# Design review of a minibinder against a GatB/YqeY domain-containing protein

The target was a GatB/YqeY domain-containing protein, possibly represented here by a single domain. Its site was mostly helical, mixing methionine and isoleucine side chains with lysines, arginines and glutamines.

Target sequence: MSLNIQDRLQDDMKQAMRSREKERLSVIRSVKAALQNESIKAGSSLSEDEVLTVLNREMKQRKESLYEFEQADRKDLCDKMAFEMEVLADYLPSQLTDEELQAIVDETIEETGAESKAQMGKVMGAIMPKVKGRADGNQVKELVQKSLS

Starting minibinder, 92 residues: PPPSLLDQLFDSADRTARRLTRRVRRNEIGDDMGEVIERARDDYIAEAARRARLAGDDDVEQSIARGMELFGIILDLVIALHRGRAERRAAQ

Folding the sequences together gives this model.
């Protein structure tokens, strides 16, 4: 039986306890708490897409913290953030690099024949299935707009 | 092979969490949450003792300690859910 992300988180929590991986357990607990808070706001259980949205937000927050800790020359906190991001990455589809995303944007514009921002909707409709869960939707939109200019 | 005592205690904690979460989501627990949690703890301890008497595994004490730790983590999540839902209702 295939496990959804929340089932995987539960199993991994048990495994982290068996293995006494305290830092991994702490990250998993934090993620489960974030999902629960989102479920409370929604008034219902989360869909898999909604779970992915929460996980991407958690990843973004840590990327921002990592940047700030790098500017402050705090290697210890950088290492902590890098570890937490590695744990989170196990639950996300492989994330596209900026270069990979730009390549998909360029390919999609060529495939759709879009020549201007007026055809943005056509490009967005074609690209979203290719990048779903692997890139920030706002970043995709910004790259498409820039590439169509 | 049959599940270890540790596996049995982890599965029991998980089942209890699912039942309590369902009750919270159905608004079946009001201001009696403290009593519900204490009863759930007592029931889990009694179940752990029963399973330990039947265990042929090594390190029964460690298995109970790990089960109680997981149970505590899961109960904290259920308590937070109950509190968050109550706060949302009060704000509506």
């Amino acid at each position: 039986m295939s496990l959804n992300i929340q089932d995987r988180l539960q199993d991994d929590m048990k495994q982290a306890m068996r293995s006494r991986e305290k830092e991994r357990l702490s990250v998993i607990r934090s993620v489960k708490a974030a999902l629960q808070n989102e479920s409370i706001k929604a008034g219902s259980s989360l869909s898999e897409d909604e779970v992915l949205t929460v996980l991407n937000r958690e990843m973004k927050q840590r990327k921002e913290s990592l940047y700030e800790f790098e500017q402050a020359d705090r290697k210890d906190l950088c290492d902590k953030m890098a570890f937490e991001m590695e744990v989170l990455a196990d639950y996300l589809p492989s994330q596209l690099t900026d270069e990979e995303l730009q390549a998909i944007v360029d390919e999609t514009i060529e495939e759709t024949g879009a020549e201007s921002k007026a055809q943005m909707g056509k490009v967005m409709g074609a690209i979203m299935p290719k990048v779903k869960g692997r890139a920030d939707g706002n970043q995709v939109k910004e790259l498409v707009q820039k590439s169509l200019s | 092979p049959p599940p270890s005592l540790l596996d049995q205690l982890f599965d029991s904690a998980d089942r209890t969490a699912r039942r309590l979460t369902r009750r919270v989501r159905r608004n079946e627990i009001g201001d009696d949450m403290g009593e519900v949690i204490e009863r759930a703890r007592d029931d889990y301890i009694a179940e752990a003792a029963r399973r330990a008497r039947l265990a042929g595994d090594d390190d029964v004490e460690q298995s109970i300690a790990r089960g109680m730790e997981l149970f505590g983590i899961i109960l904290d999540l259920v308590i937070a859910l109950h509190r968050g839902r109550a706060e949302r209702r009060a704000a509506q």

At the start, binder helix 1 lay against target Q10, K14, M17 and R18, while helix 3 ran from target M17 and R20 past R29 and Q36 to I40 and K41. None of these binders was made or assayed, so every structure and outcome is a computed prediction. Each step mutated the running best and was compared with it.

1. Introducing L6I+D11T+R25E+G84E lowered predicted binding. Binder L6 had rested on target R18, while the other positions had only grazed the target. The variant could not be placed reliably, so the cause stayed unclear, and the starting design was kept.

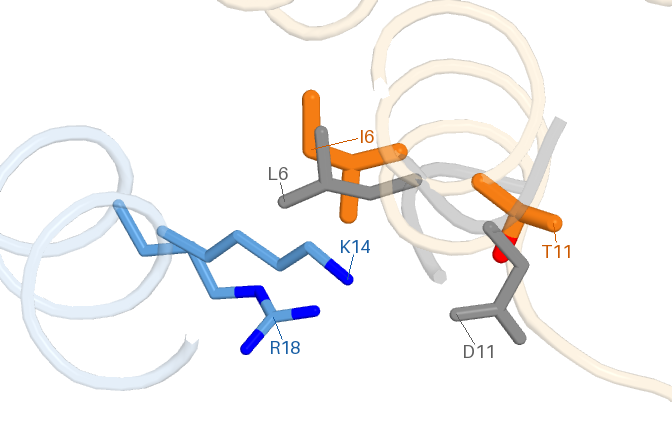
L6I and D11T are shown near target K14 and R18, with old side chains gray, new ones orange and target residues blue. Only one of the repeated predictions is pictured each time, with dashes for its possible hydrogen bonds; the text follows the consensus of the predictions, so the two can differ.

2. When R18P was introduced into the binder, the computed verdict was impairment. This arginine had no steady partner on the target, and the variant had no dependable pose. Proline lacks a backbone amide hydrogen and may have disrupted helix 1. The mutation was dropped.

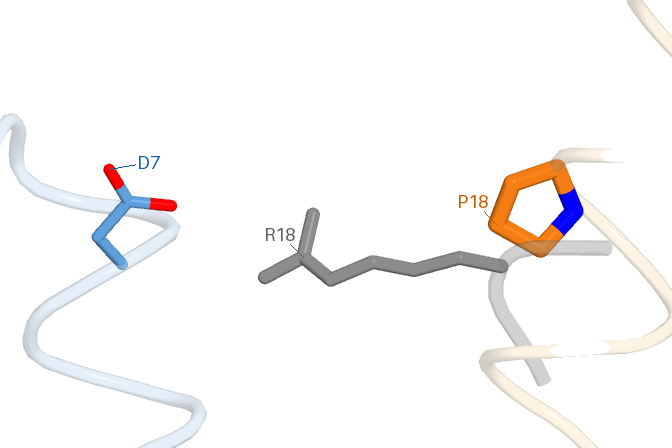
Binder mutation R18P is shown with target D7.

3. Carrying F10Y+L70I, the design was predicted to bind more weakly than the running best. Binder F10 had lain against target K14, M17 and R18, and binder L70 against M17. An added hydroxyl or a shifted branch point may have disturbed that packing, but the new pose was too uncertain to tell. Neither mutation was kept.

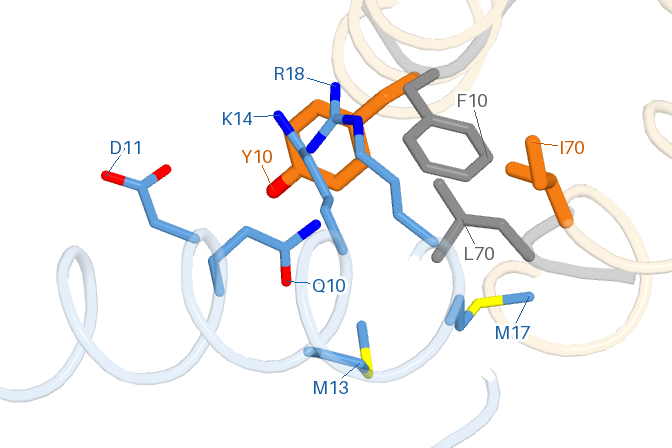
F10Y+L70I is laid onto the earlier design's pose, beside target Q10, D11, M13, K14, M17 and R18.

4. With I73V+R88D, modelled binding suffered. Binder I73 had leaned on target R29, and binder R88 had hydrogen-bonded to the backbone of target I40 and K41. Valine is shorter and aspartate cannot donate those bonds, so either could have contributed. No trustworthy pose emerged, and the starting design stayed.

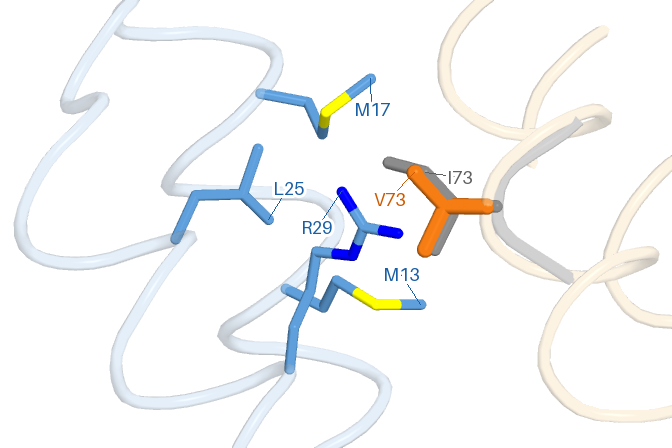
I73V is shown with target M13, M17, L25 and R29.

5. Introducing L70Y raised predicted binding. Where leucine had packed only against target M17, tyrosine also reached M13 and K14 and hydrogen-bonded to Q10. Binder I73 gained contact with target M13, and binder L77 with target K32. The ring probably suited the flexible, nonpolar methionines while presenting its hydroxyl to a polar neighbour. This variant became the running best.

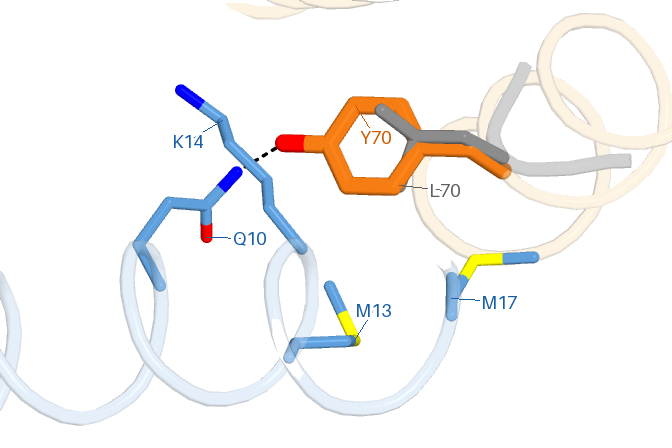
L70Y is shown among target Q10, M13, K14 and M17.

6. When I74L was introduced, the predicted verdict was improvement. Both side chains merely brushed target Q10 and M13, so the contacts did not explain the gain. Leucine's greater preference for helices may have steadied helix 3. The mutation was carried forward.

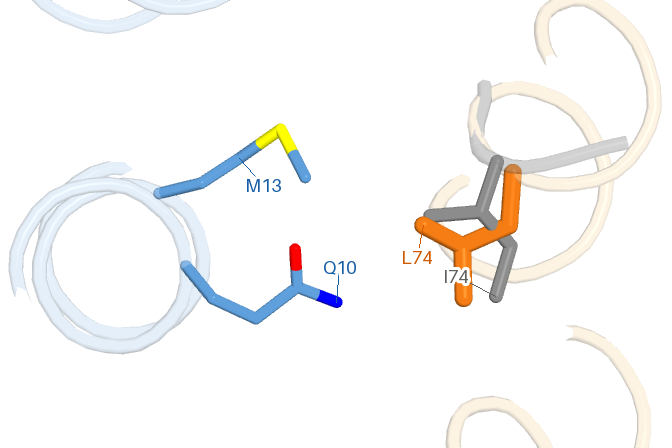
I74L is shown near target Q10 and M13.

7. Carrying L77Q, the binder was expected to be weaker than the running best. The backbone hydrogen bond with target Q36 survived, but packing against K32 and Q36 disappeared. Polar glutamine was presumably a poorer cover for the hydrocarbon portions of those side chains. Leucine was retained.

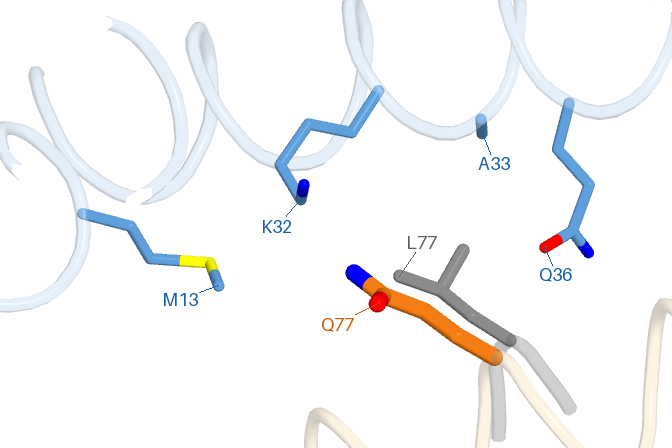
L77Q is shown with target M13, K32, A33 and Q36.

8. With Q62R, computed binding was essentially unaffected. Glutamine had only skimmed target R20, and arginine found no lasting partner, suggesting that this position contributed little. The running best stood.

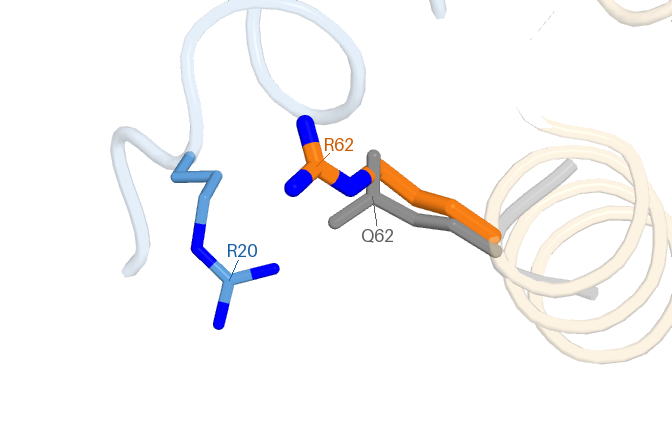
Q62R is shown near target R20.

9. Introducing D7E+I73W+L77N+G84W sharply lowered predicted binding. Binder D7 had formed a salt bridge with target R18, I73 had packed against target M13 and R29, and L77 against target K32 and Q36. Binder G84 had scarcely met target I40. Bulky tryptophans may have crowded the interface, and asparagine may have shared glutamine's drawback at 77, but no reliable pose was available to check either idea. The set was discarded.

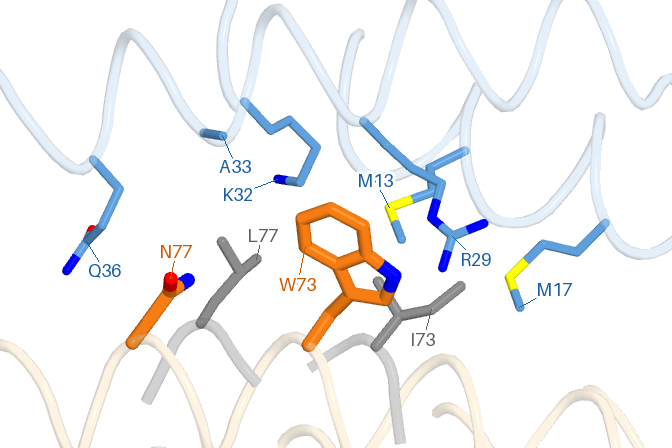
I73W and L77N are shown with target M13, M17, R29, K32, A33 and Q36.

10. When R88D was introduced alone, the modelled verdict was severe impairment. Arginine had hydrogen-bonded to the backbone of target I40 and K41 and packed against I40, whereas aspartate hardly reached I40. Binder L81 also lost its hold on target Q36 and I40. Backbone carbonyls at a helix end are poor partners for a short, negative side chain, which probably loosened this end of the interface. R88 stayed.

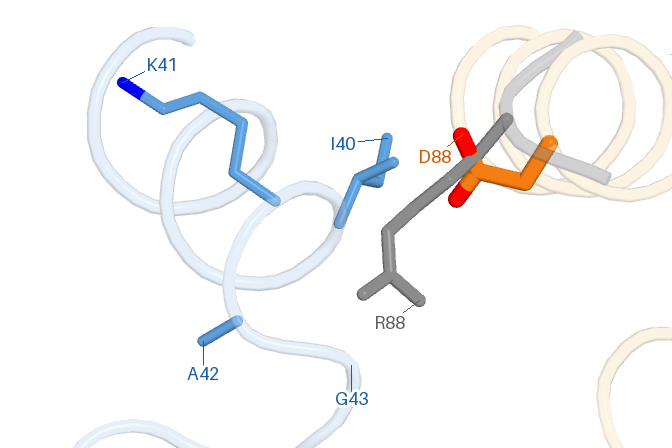
R88D is shown beside target I40, K41, A42 and G43.

11. Carrying F10Y+R66Y+I73D+R85F, the binder was predicted to be far weaker than the running best. Several new contacts looked attractive: binder Y66 hydrogen-bonded to target R20, D73 and E69 formed salt bridges with target R29, and F85 lay on target I40 and G43. However, binder Y10 kept target K14 while losing M17 and R18, and D73 put a charge against target M13. Those costs may have outweighed the gains, though none was isolated. All were dropped.

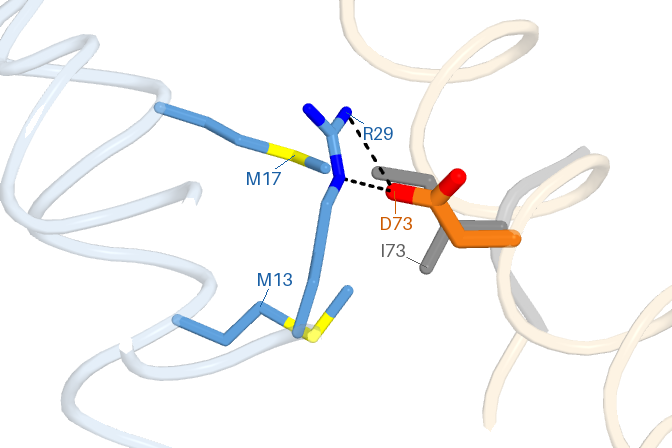
I73D is shown with target M13, M17 and R29.

12. With L81F+R85L, predicted binding improved. Binder F81 covered target Q36 and I40 as leucine had, while L85 settled onto I40, which arginine had only grazed. Fuller nonpolar cover of that isoleucine was a plausible reason, although the mutations were not tried separately. The pair entered the running best.

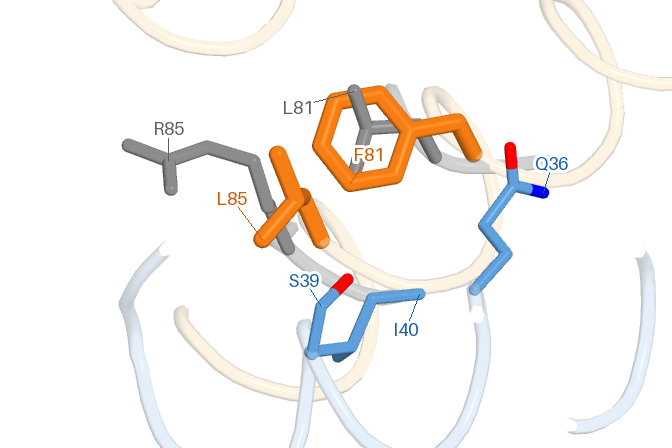
L81F+R85L is shown with target Q36, S39 and I40.

13. Introducing R25W+R66I+L77F+F81L raised computed binding. Binder position 25, previously without a steady partner, now laid tryptophan over target S39, G43 and S44. Binder I66 packed against target M17, giving up arginine's hydrogen bond to that residue's backbone but also ending a like-charge approach to target R20. Binder F77 added target A33 to its contacts with K32 and Q36, and the restored L81 kept the same partners. Elsewhere, binder L6 gained target R18, I73 exchanged target L25 for M17, and D76 lost a salt bridge to target R29. Broader packing and less repulsion may both have helped, and the set was carried forward together.

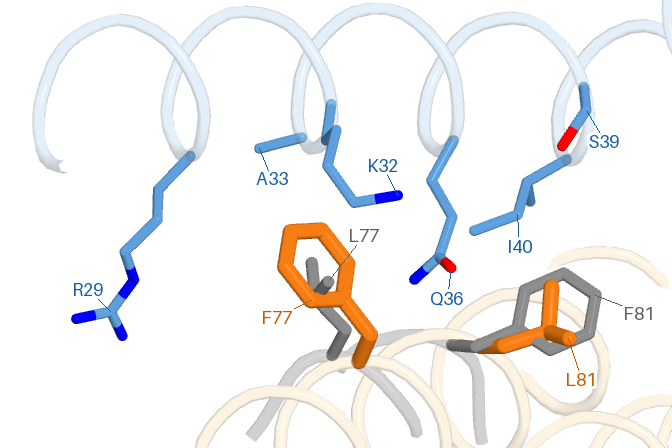
L77F and F81L are shown with target R29, K32, A33, Q36, S39 and I40.

14. When I66V+R88F was introduced, the predicted verdict was no appreciable change. Binder V66 still touched target M17. Binder F88 lost arginine's hydrogen bonds but lay across target I40, K41 and G43. Unlike aspartate, a large ring could apparently compensate through packing, so a positive charge did not seem essential here. The running best was unchanged.

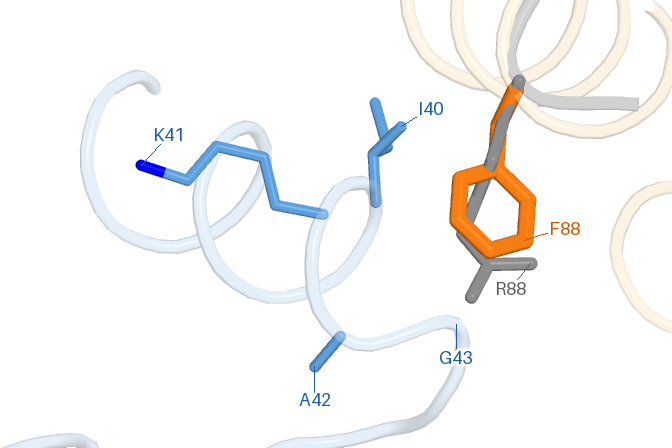
R88F is shown beside target I40, K41, A42 and G43.

15. Carrying F10Q+W25S+Q62I+A80Q, the binder was expected to be much weaker than the running best. Binder F10 had covered target K14 and R18, and W25 target S39, G43 and S44, while positions 62 and 80 had been marginal. Removing both aromatic side chains from helix 1 was a likely cause, but the variant had no credible pose and no mutation was isolated. It was set aside.

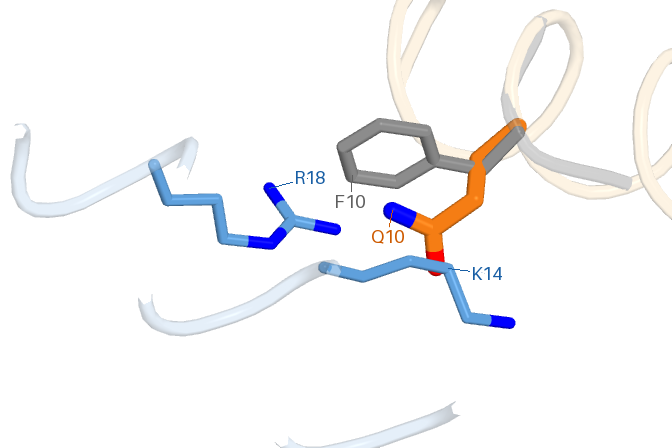
F10Q is laid onto the earlier design's pose, beside target K14 and R18.

The best design overall came from step 13 and differed from the start by R25W+R66I+L70Y+I74L+L77F+R85L. It ranked far above the start in predicted binding, and its interface was modelled with confidence.

Final sequence: PPPSLLDQLFDSADRTARRLTRRVWRNEIGDDMGEVIERARDDYIAEAARRARLAGDDDVEQSIAIGMEYFGILLDFVIALHRGLAERRAAQ

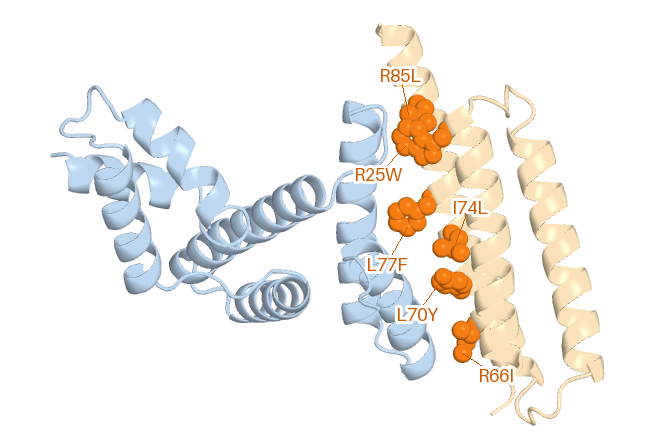
The whole final complex is shown with the target pale blue, the binder pale orange and side chains that differ from the start as orange spheres.

For this target, the predictions favored a largely hydrophobic face on binder helix 3. The clearest support, from single mutations, was for tyrosine at 70 against target Q10, M13, K14 and M17, leucine at 74, and a nonpolar side chain at 77 beside target K32. Position 88 was best served by a large residue reaching target I40 and K41, either arginine or, apparently, phenylalanine. Combined mutations supported isoleucine or valine at 66, isoleucine at 73, phenylalanine at 77, and hydrophobic residues at 81 and 85 around target I40. On helix 1, the favored design carried aromatic F10 and W25, with binder D7 and D14 forming salt bridges to target R18 and K14, respectively.

The predictions disfavored proline at binder position 18, glutamine at 77 and aspartate at 88. Every variant that replaced F10 or I73 also fell behind, though always with other mutations present, and even new salt bridges to target R29 did not rescue the one that replaced both.